Student: The target is the single-stranded DNA-binding protein from unclassified Leifsonia, possibly just one domain of it. The starting binder is a nanobody, a single antibody domain that binds through three loops, CDR1 to CDR3.
Target: MNDTITVTGVVATDPRHIVTTEGLSVTSFRLISTNTVYDVDADAWQNTRCNWFTVSAYRQLASNVAGCVSRGDPVLVTGRLTVREWSDGDDTSSRGITAEIEADAIGHDLAWGSATFARTVQGVRAVDVPSATAV
Starting binder: QVQLVESGGGLVQAGGSLRLSCAASGSIFFIIDMGWYRQAPGKQREVVATSGFYNKTAYADSVKGRFTISRDNDKNTVDLQMNNLKPEDTADYYCRASLASDDESTYDYWGQGTQVTVSS

The predicted pose of the binder on its target:
């Protein structure tokens, strides 16, 4: 899957963080991407439509997102896009399309504010990190 | 179901000031944009000022430097401070909001309007 997309938008839901039974951190949230365009026919600025994405982050990115990204935050997301059709069975009219991004990177969009950066402390090996606690 | 309620219109002398306020109420999931439009008699409705997320504002050229839009996301309000008013600012002023719903649709809502009259 090589469809890479970069999207700016607003976090629309509280990020939900889970850790699977295998120890995989996953964080997901809904993202709204909006456009305001000048409508020449109306001689006015108009909203077009919102694009909604499900953003999924894994591993260390998932933990970092869960720690510092909140609903309402303006973010930039880059990652792989998957567009999925779903249905609630063939005998219903319940069908839809979901745009999903498996994020490679997520950052606060500094066009709209500032942020304080803290480096992630990497890699915990029993020997390297807990040497002070082996006492 | 969302309602927009404007207030603050009235009669003012040229050079004066007014502050319009608009409050959104009802079942609000997420407000994308709020703004002010106006319509003078015999003219088309025109944008005055808009406020999107996080200080993204736009103004009509005719009001730049005189009008200031501000939005309070906690109260779901948008205000328009109008200074140095001119007779040509006389119009009905309308609040507009563009909202996303949790079914991922976008809806536009309009207020009833508030009349601003600027006497010379």
């Amino acid at each position: 899957m090589n469809d890479t997309i970069t999207v700016t938008g607003v976090v629309a839901t509280d990020p939900r963080h889970i850790v699977t039974t295998e120890g995989l951190s996953v964080t997901s949230f809904r993202l709204i991407s909006t456009n305001t365009v000048y409508d020449v026919d109306a001689d006015a600025w108009q909203n077009t439509r919102c694009n909604w994405f499900t953003v999924s982050a894994y591993r260390q990115l998932a933990s970092n997102v869960a720690g510092c990204v909140s609903r309402g935050d303006p973010v930039l997301v880059t990652g792989r896009l998957t567009v999925r059709e779903w249905s609630d069975g063939d005998d219903t009219s319940s069908r839809g399309i979901t745009a999903e991004i498996e994020a490679d990177a997520i950052g606060h969009d500094l066009a709209w504010g500032s942020a304080t950066f803290a480096r992630t402390v990497q890699g915990v090996r029993a020997v390297d990190v807990p040497s002070a606690t082996a006492v | 179901q969302v309602q927009l309620v404007e207030s603050g219109g009235g009669l003012v002398q040229a050079g004066g000031s007014l502050r319009l306020s608009c409050a959104a109420s009802g079942s609000i999931f997420f407000i994308i944009d709020m703004g002010w439009y106006r319509q003078a008699p015999g003219k088309q409705r025109e944008v005055v000022a808009t406020s999107g997320f996080y200080n993204k504002t736009a103004y009509a050229d005719s009001v730049k430097g005189r009008f200031t839009i501000s939005r309070d996301n906690d109260k779901n309000t948008v205000d328009l401070q109008m200074n140095n008013l001119k007779p040509e600012d006389t119009a009905d002023y309308y609040c507009r909001a563009s909202l996303a719903s949790d079914d991922e649709s976008t809806y536009d809502y309009w207020g009833q309007g508030t009349q601003v009259t600027v006497s010379s």
Where on the target does the binder sit, and how far can I trust the picture?

Tutor: Structures and outcomes alike are computed, coming from a model's judgement of the interface and not from any measurement. Whether any of these designs really binds is unknown. Numbering simply counts along each chain, with no antibody scheme. The target's site is mostly strand: Val10, Val11, Arg30, Ile32, Thr36, Tyr38, Asp43 to Asn47, Trp52 and Gly72. Loops add Ala12, Thr34, Thr48 to Cys50, Arg71 and Asp109, and helices add Ala42, Ala111 and Trp112. So it mixes greasy and aromatic surface with several arginines. The starting binder has no reliably placed pose, and it is the first incumbent.

Student: Take A58P first, a small CDR2 residue swapped for a rigid one. How does that mutant do?

Tutor: It is about level with the incumbent as a predicted binder, so the start stays. Neither Ala58 nor Pro58 has a dependable position against the target, so the contacts can't say why the replacement makes so little difference.

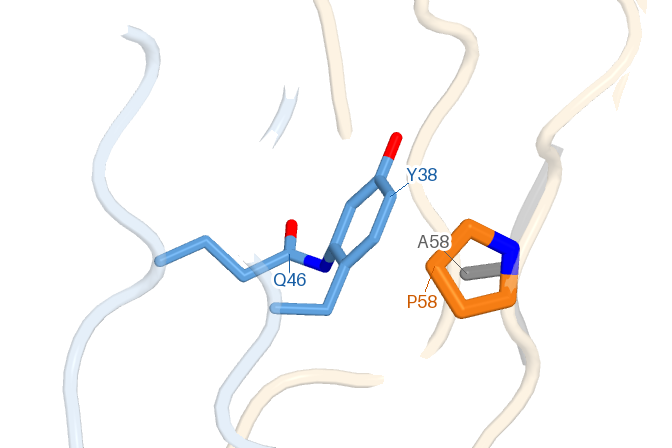
A58P in close-up, with the old side chain in gray, the new one in orange and the target's Tyr38 and Gln46 in blue, the old binder being laid onto the new pose. Dashes in these pictures mark polar contacts in a single prediction; the description keeps to bonds found in a majority of the models.

Student: The next mutant combines I32L in CDR1 with Y54F and K56A in CDR2. The first is a subtle change of shape, the second removes a hydroxyl, and the third removes a positive charge. What happens?

Tutor: This is a poorer predicted binder, and the incumbent is unchanged. There is no trustworthy pose before or after, so no contact accounts for the drop. With three replacements made together, none can be singled out.

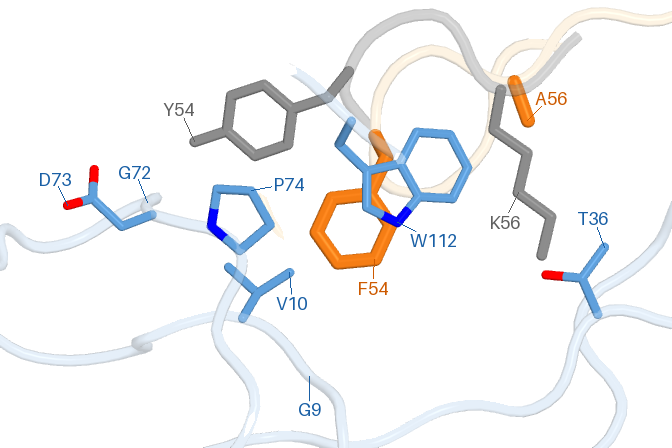
Y54F and K56A in close-up, with target residues including Val10, Thr36 and Trp112.

Student: What about D33N in CDR1, Y54K in CDR2 and S98F in CDR3? Asp33 loses its charge, Tyr54 gives way to a charged chain, and Ser98 becomes a large aromatic.

Tutor: Again a poorer predicted binder, so the start remains the incumbent. The model still can't place these residues with confidence in either version, which leaves the result unexplained and the three effects tangled together.

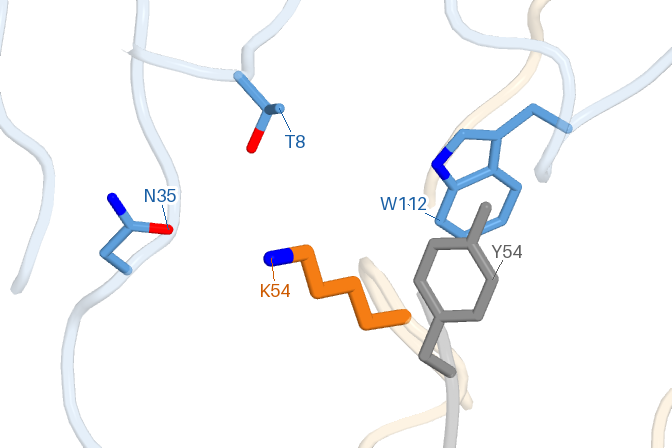
Y54K in close-up near the target's Thr8, Asn35 and Trp112, with the old binder laid onto the new pose.

Student: Now I32P and D33L in CDR1, with S98Y in CDR3. That puts in a rigid residue, a greasy one in place of an acid, and an aromatic with a hydroxyl.

Tutor: This mutant is a better predicted binder and becomes the incumbent. A believable pose now appears: Pro32 rests against the target's Thr34, Leu33 against Trp45, and Tyr98 against Trp45 and Thr48. A greasy Leu33 probably suits Trp45 better than a charged aspartate would, though the three replacements arrive together and share the credit.

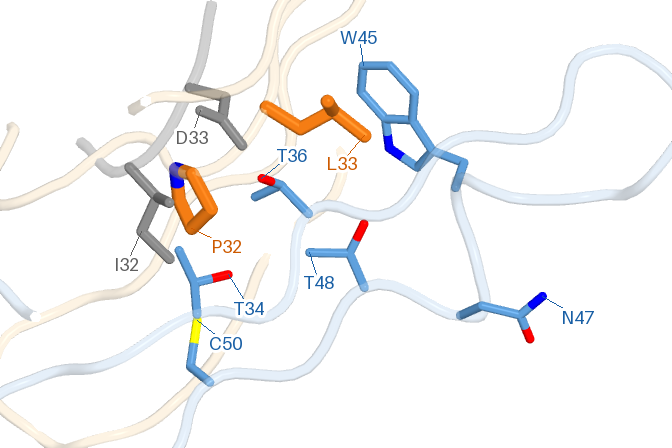
I32P and D33L in close-up, with target residues including Thr34, Trp45 and Asn47.

Student: From there, G35V in CDR1, K56Q in CDR2 and S101W in CDR3. Two side chains grow, and a lysine loses its charge.

Tutor: It is a poorer predicted binder, and the incumbent holds. Before the change, Gly35, Lys56 and Ser101 make only slight contact with the target's Trp45, Thr36 and Trp52 respectively. Afterwards the confident pose is gone. Added bulk at 35 or 101 may be hard to fit, but the data don't separate the three.

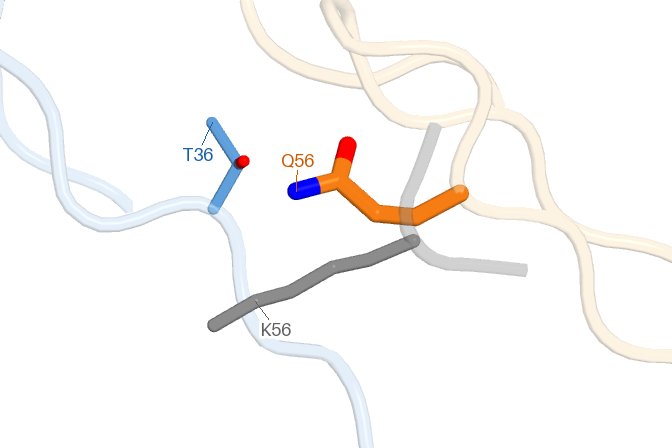
K56Q in close-up beside the target's Thr36.

Student: Next, G35Q in CDR1, Y54I in CDR2 and D108L in CDR3. What do those positions do beforehand?

Tutor: The mutant is a poorer predicted binder, so the incumbent stays. Tyr54 had been lying against the target's Trp112, while Gly35 and Asp108 only grazed Trp45. None of the three new residues has a reliable placement. Losing an aromatic ring next to Trp112 is a plausible cost, but not an isolated one.

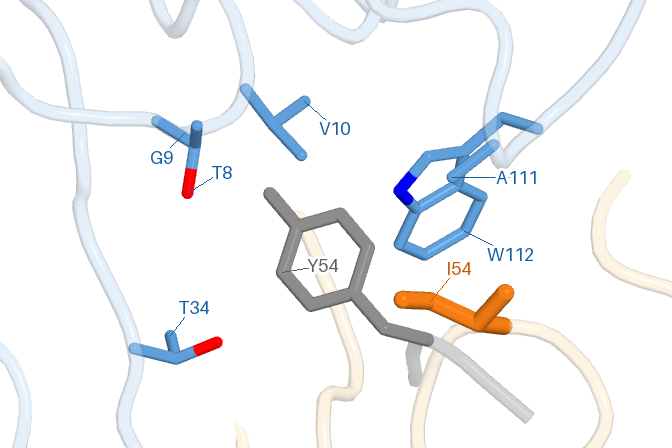
Y54I in close-up, with target residues including Val10, Ala111 and Trp112.

Student: And L33I in CDR1, Y54L in CDR2 and R96N in CDR3? Leucine to isoleucine looks very mild.

Tutor: The combination is a poorer predicted binder, and the incumbent is kept. Leu33 and Arg96 had both packed against the target's Trp45, and Tyr54 against Trp112. All of that becomes uncertain. Leu54 is greasy but has no ring to offer Trp112, which may matter; whether L33I is harmless by itself can't be told from this.

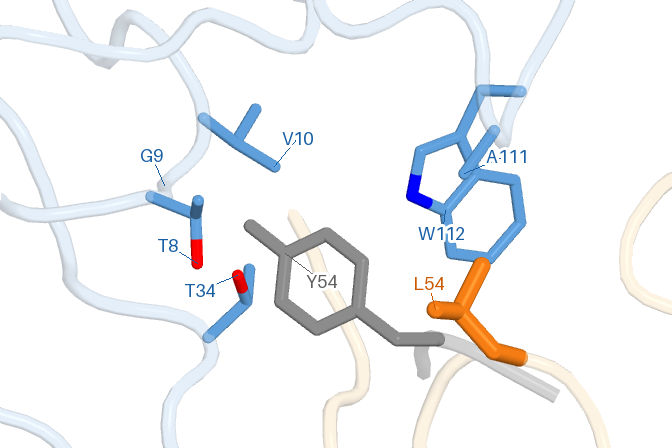
Y54L in close-up, with target residues including Val10, Ala111 and Trp112.

Student: Then L33D in CDR1, with K56P and Y59N in CDR2. The first puts the original aspartate back.

Tutor: It is a far poorer predicted binder, and the incumbent remains. Leu33 had its packing on Trp45, while Lys56 and Tyr59 brushed the target's Thr36 and Val40. No confident contact survives. A charge facing Trp45 is probably unwelcome, although the other two replacements may share the blame.

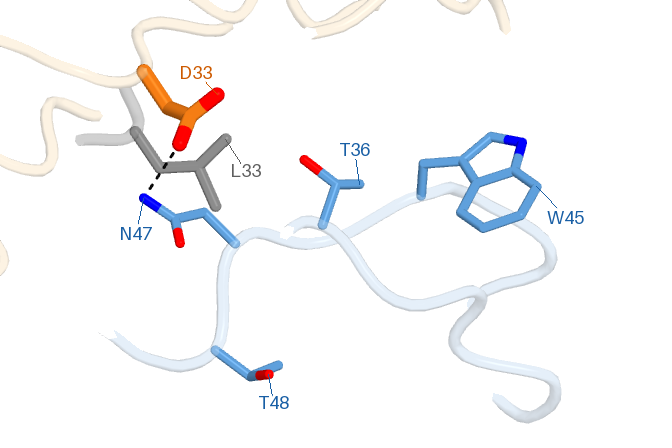
L33D in close-up, with target residues including Thr36, Trp45 and Asn47.

Student: Now T57I in CDR2 with R96Y and T106D in CDR3. Arg96 packs on the target's Trp45, while the two threonines have no steady contact.

Tutor: This mutant is a far better predicted binder and becomes the incumbent. Asp106 forms a salt bridge with the target's Arg49 and a hydrogen bond to the backbone of Cys50. Ile57 just reaches Trp45, while Tyr96 makes no steady contact. The pose also shifts: Pro32 gains Asn47, Leu33 gains Gln46, and framework Val47 gains Ala44, while Tyr98 leaves Trp45. An acid opposite an arginine is a sensible partial explanation, but the replacements aren't separated.

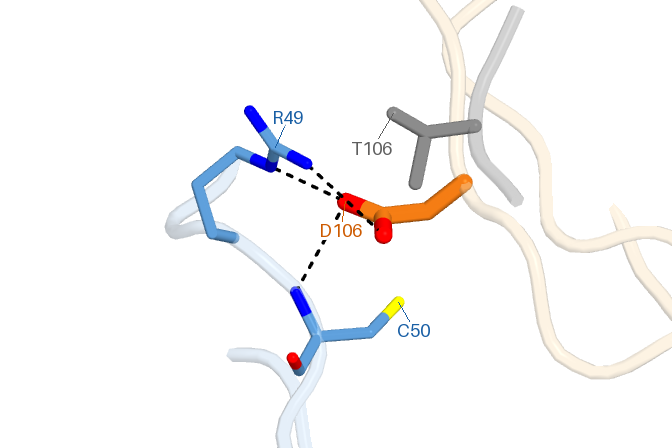
T106D in close-up with the target's Arg49 and Cys50.

Student: Here is a single replacement, L33F in CDR1. Leu33 now packs on Trp45, Gln46 and Asn47. Does a ring do as well?

Tutor: It is a far poorer predicted binder, and the incumbent stands. Phe33 has no confident contact with any of those target residues. As nothing else changed, the loss belongs to this replacement. The larger, rigid ring is probably too bulky for the space leucine fills.

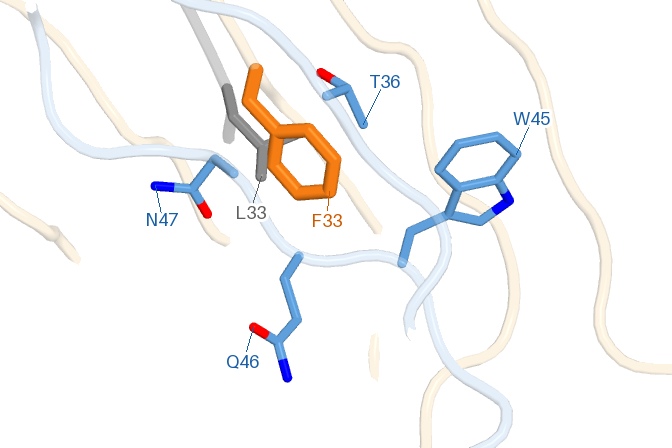
L33F in close-up, with target residues including Trp45, Gln46 and Asn47.

Student: What of Y54I and K56R in CDR2, together with Y98F in CDR3?

Tutor: That is a far poorer predicted binder, so the incumbent is retained. Tyr54 had hydrogen-bonded to the target's Asp109 and Trp112 and packed on Ala111 and Trp112. Lys56 had bonded to the backbone of Thr36 and packed on Thr36 and Trp45. Tyr98 had bonded to the backbones of Thr48 and Cys50 and packed on Asn47 and Cys50. Phe98 has no hydroxyl to make such bonds, one likely cost among three that can't be divided.

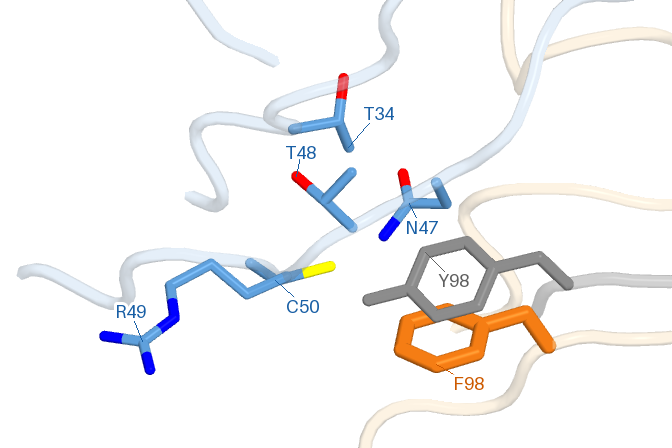
Y98F in close-up, with target residues including Asn47, Thr48 and Cys50.

Student: Next, three CDR2 replacements: F53L, Y54L and A58Q. Phe53 packs on the target's Trp112, and Ala58 on Tyr38.

Tutor: The result is a far poorer predicted binder, and the incumbent doesn't change. Those contacts lose their confident placement, as do Tyr54's with Asp109, Ala111 and Trp112. Two aromatic rings vanish from beside Trp112, which probably hurts, though the polar, longer Gln58 could contribute too.

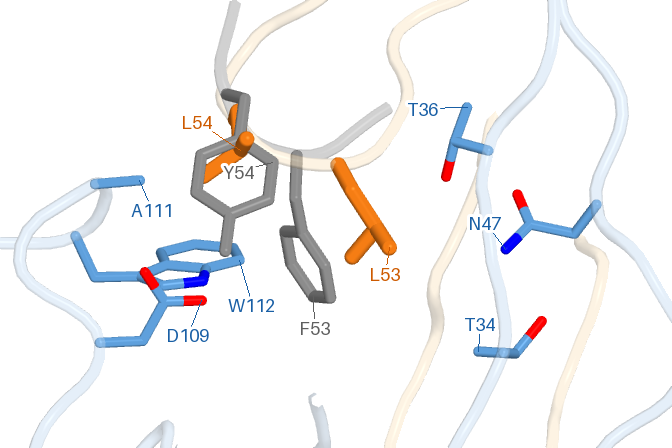
Y54L and F53L in close-up, with target residues including Asp109, Ala111 and Trp112, the mutant being laid onto the earlier design's pose.

Student: P32I goes in alone, then. Pro32 touches the target's Thr34 and Asn47. Can isoleucine stand in?

Tutor: It is a far poorer predicted binder, and the incumbent stays put. Ile32 keeps Thr34 but loses Asn47. Elsewhere, Phe30 lets go of Ile32 and Asp106 loses its bond to the Cys50 backbone, while Phe53 gains Val10 and Glu104 gains Thr13. Such a mixed exchange doesn't fully explain so large a fall.

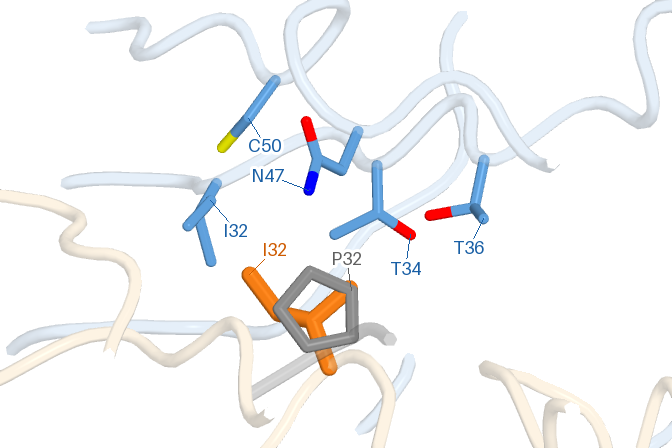
P32I in close-up, with target residues including Ile32, Thr34 and Asn47.

Student: Now F30L in CDR1, K56Y in CDR2 and D106Y in CDR3. Phe30 packs on the target's Val10, Ile32 and Thr34.

Tutor: This is a far poorer predicted binder, and the incumbent is kept. Phe30's packing, Lys56's contacts with Thr36 and Trp45, and Asp106's with Arg49 and Cys50 all lose their reliable footing. Tyr106 has no negative charge to pair with Arg49, a probable part of the loss, but the three effects stay mixed.

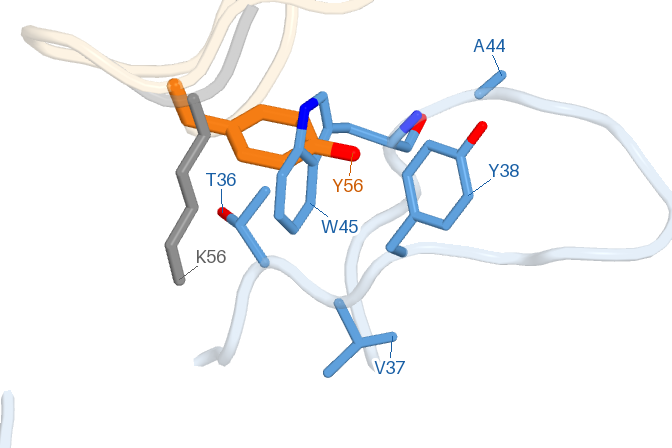
K56Y in close-up, with target residues including Thr36, Tyr38 and Trp45, the mutant being laid onto the earlier design's pose.

Student: Try F30M by itself: a flexible, greasy chain for a ring.

Tutor: It is a better predicted binder and becomes the incumbent. Met30 still packs on the target's Val10 and Ile32, but drops Thr34, and Pro32 drops Asn47. Fewer contacts would not suggest a gain, so the contacts don't explain it. The credit does belong to this one replacement.

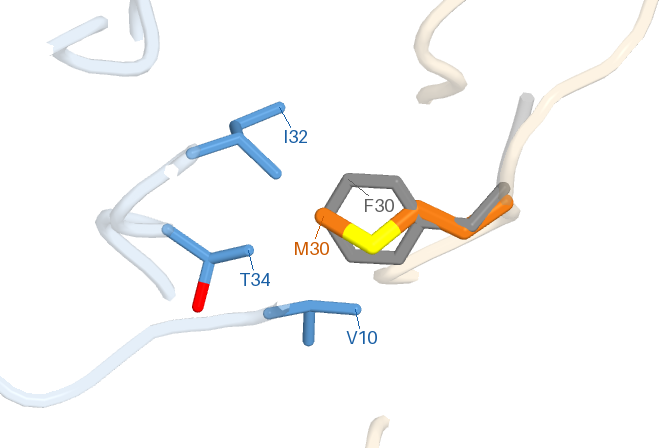
F30M in close-up with the target's Val10, Ile32 and Thr34.

Student: And K56G in CDR2 with E104G and S105T in CDR3?

Tutor: The mutant is a far poorer predicted binder, and the incumbent remains. Lys56 had its bond to the Thr36 backbone and its packing on Thr36 and Trp45. Glu104 had a salt bridge with the target's Arg30 and packing on Arg30 and Trp52, while Ser105 barely met Trp52. Glycine has no side chain to replace either charged one, which probably accounts for much of the damage, without showing which loss weighs more.

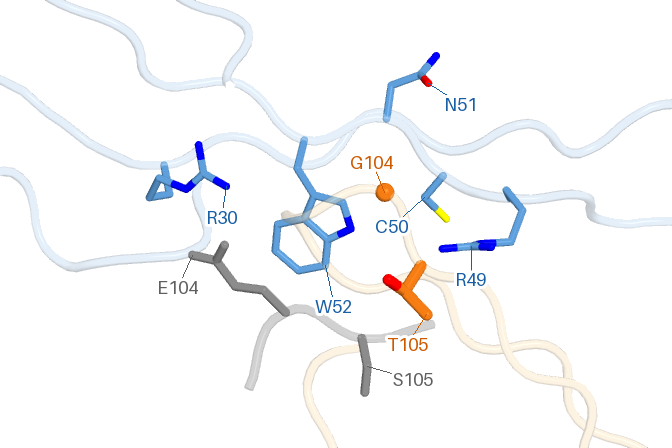
E104G and S105T in close-up, with target residues including Arg30, Cys50 and Trp52, the mutant being laid onto the earlier design's pose.

Student: So which design comes out on top?

Tutor: The F30M mutant, which also carries I32P, D33L, S98Y, T57I, R96Y and T106D. It is a far better predicted binder than the start, with a confident modelled interface.
Best design: QVQLVESGGGLVQAGGSLRLSCAASGSIFMIPLMGWYRQAPGKQREVVATSGFYNKIAYADSVKGRFTISRDNDKNTVDLQMNNLKPEDTADYYCYAYLASDDESDYDYWGQGTQVTVSS

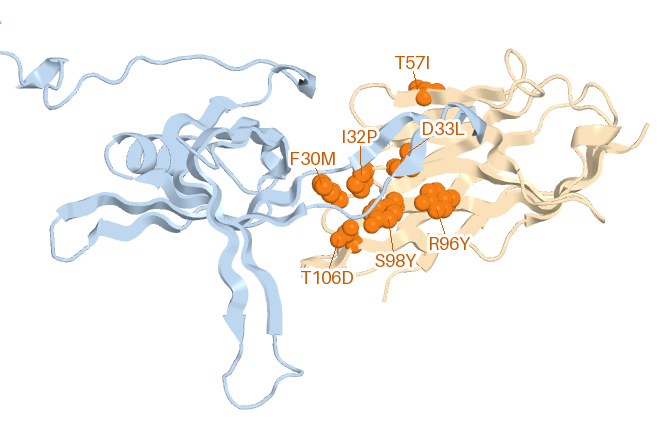
The whole final complex, with the target in pale blue, the binder in pale orange and the side chains that differ from the start as orange spheres.

Student: What does this target want from a binder, then?

Tutor: In CDR1, the predictions favor compact, greasy residues: leucine at 33 against Trp45, Gln46 and Asn47, proline at 32 by Thr34, and methionine at 30 on Val10 and Ile32. Phe33 and Ile32 each fail alone, so those two preferences are the firmest. Phe29 packs nearby but is never varied.

In CDR2, they favor aromatics at 53 and 54 beside Ala111 and Trp112, and lysine at 56 by Thr36 and Trp45. Every replacement tried at 54 and 56 sits in a losing mutant, but always with others, so that case is suggestive, not proven.

In CDR3, they favor acids near the arginines: Glu104 pairs with Arg30, and the untested Asp102 with Arg71. Asp106 now bonds to the Cys50 backbone and Trp52, no longer pairing with Arg49. Tyrosine at 98 packs on Asn47 and Thr48; phenylalanine there appears only in losing combinations.

What to avoid is a bulky ring at 33, probably a charge there too, and stripping the side chains from 56 and 104 together. One untested concern is framework Asp61, which sits close to the target's Asp43, like charge near like.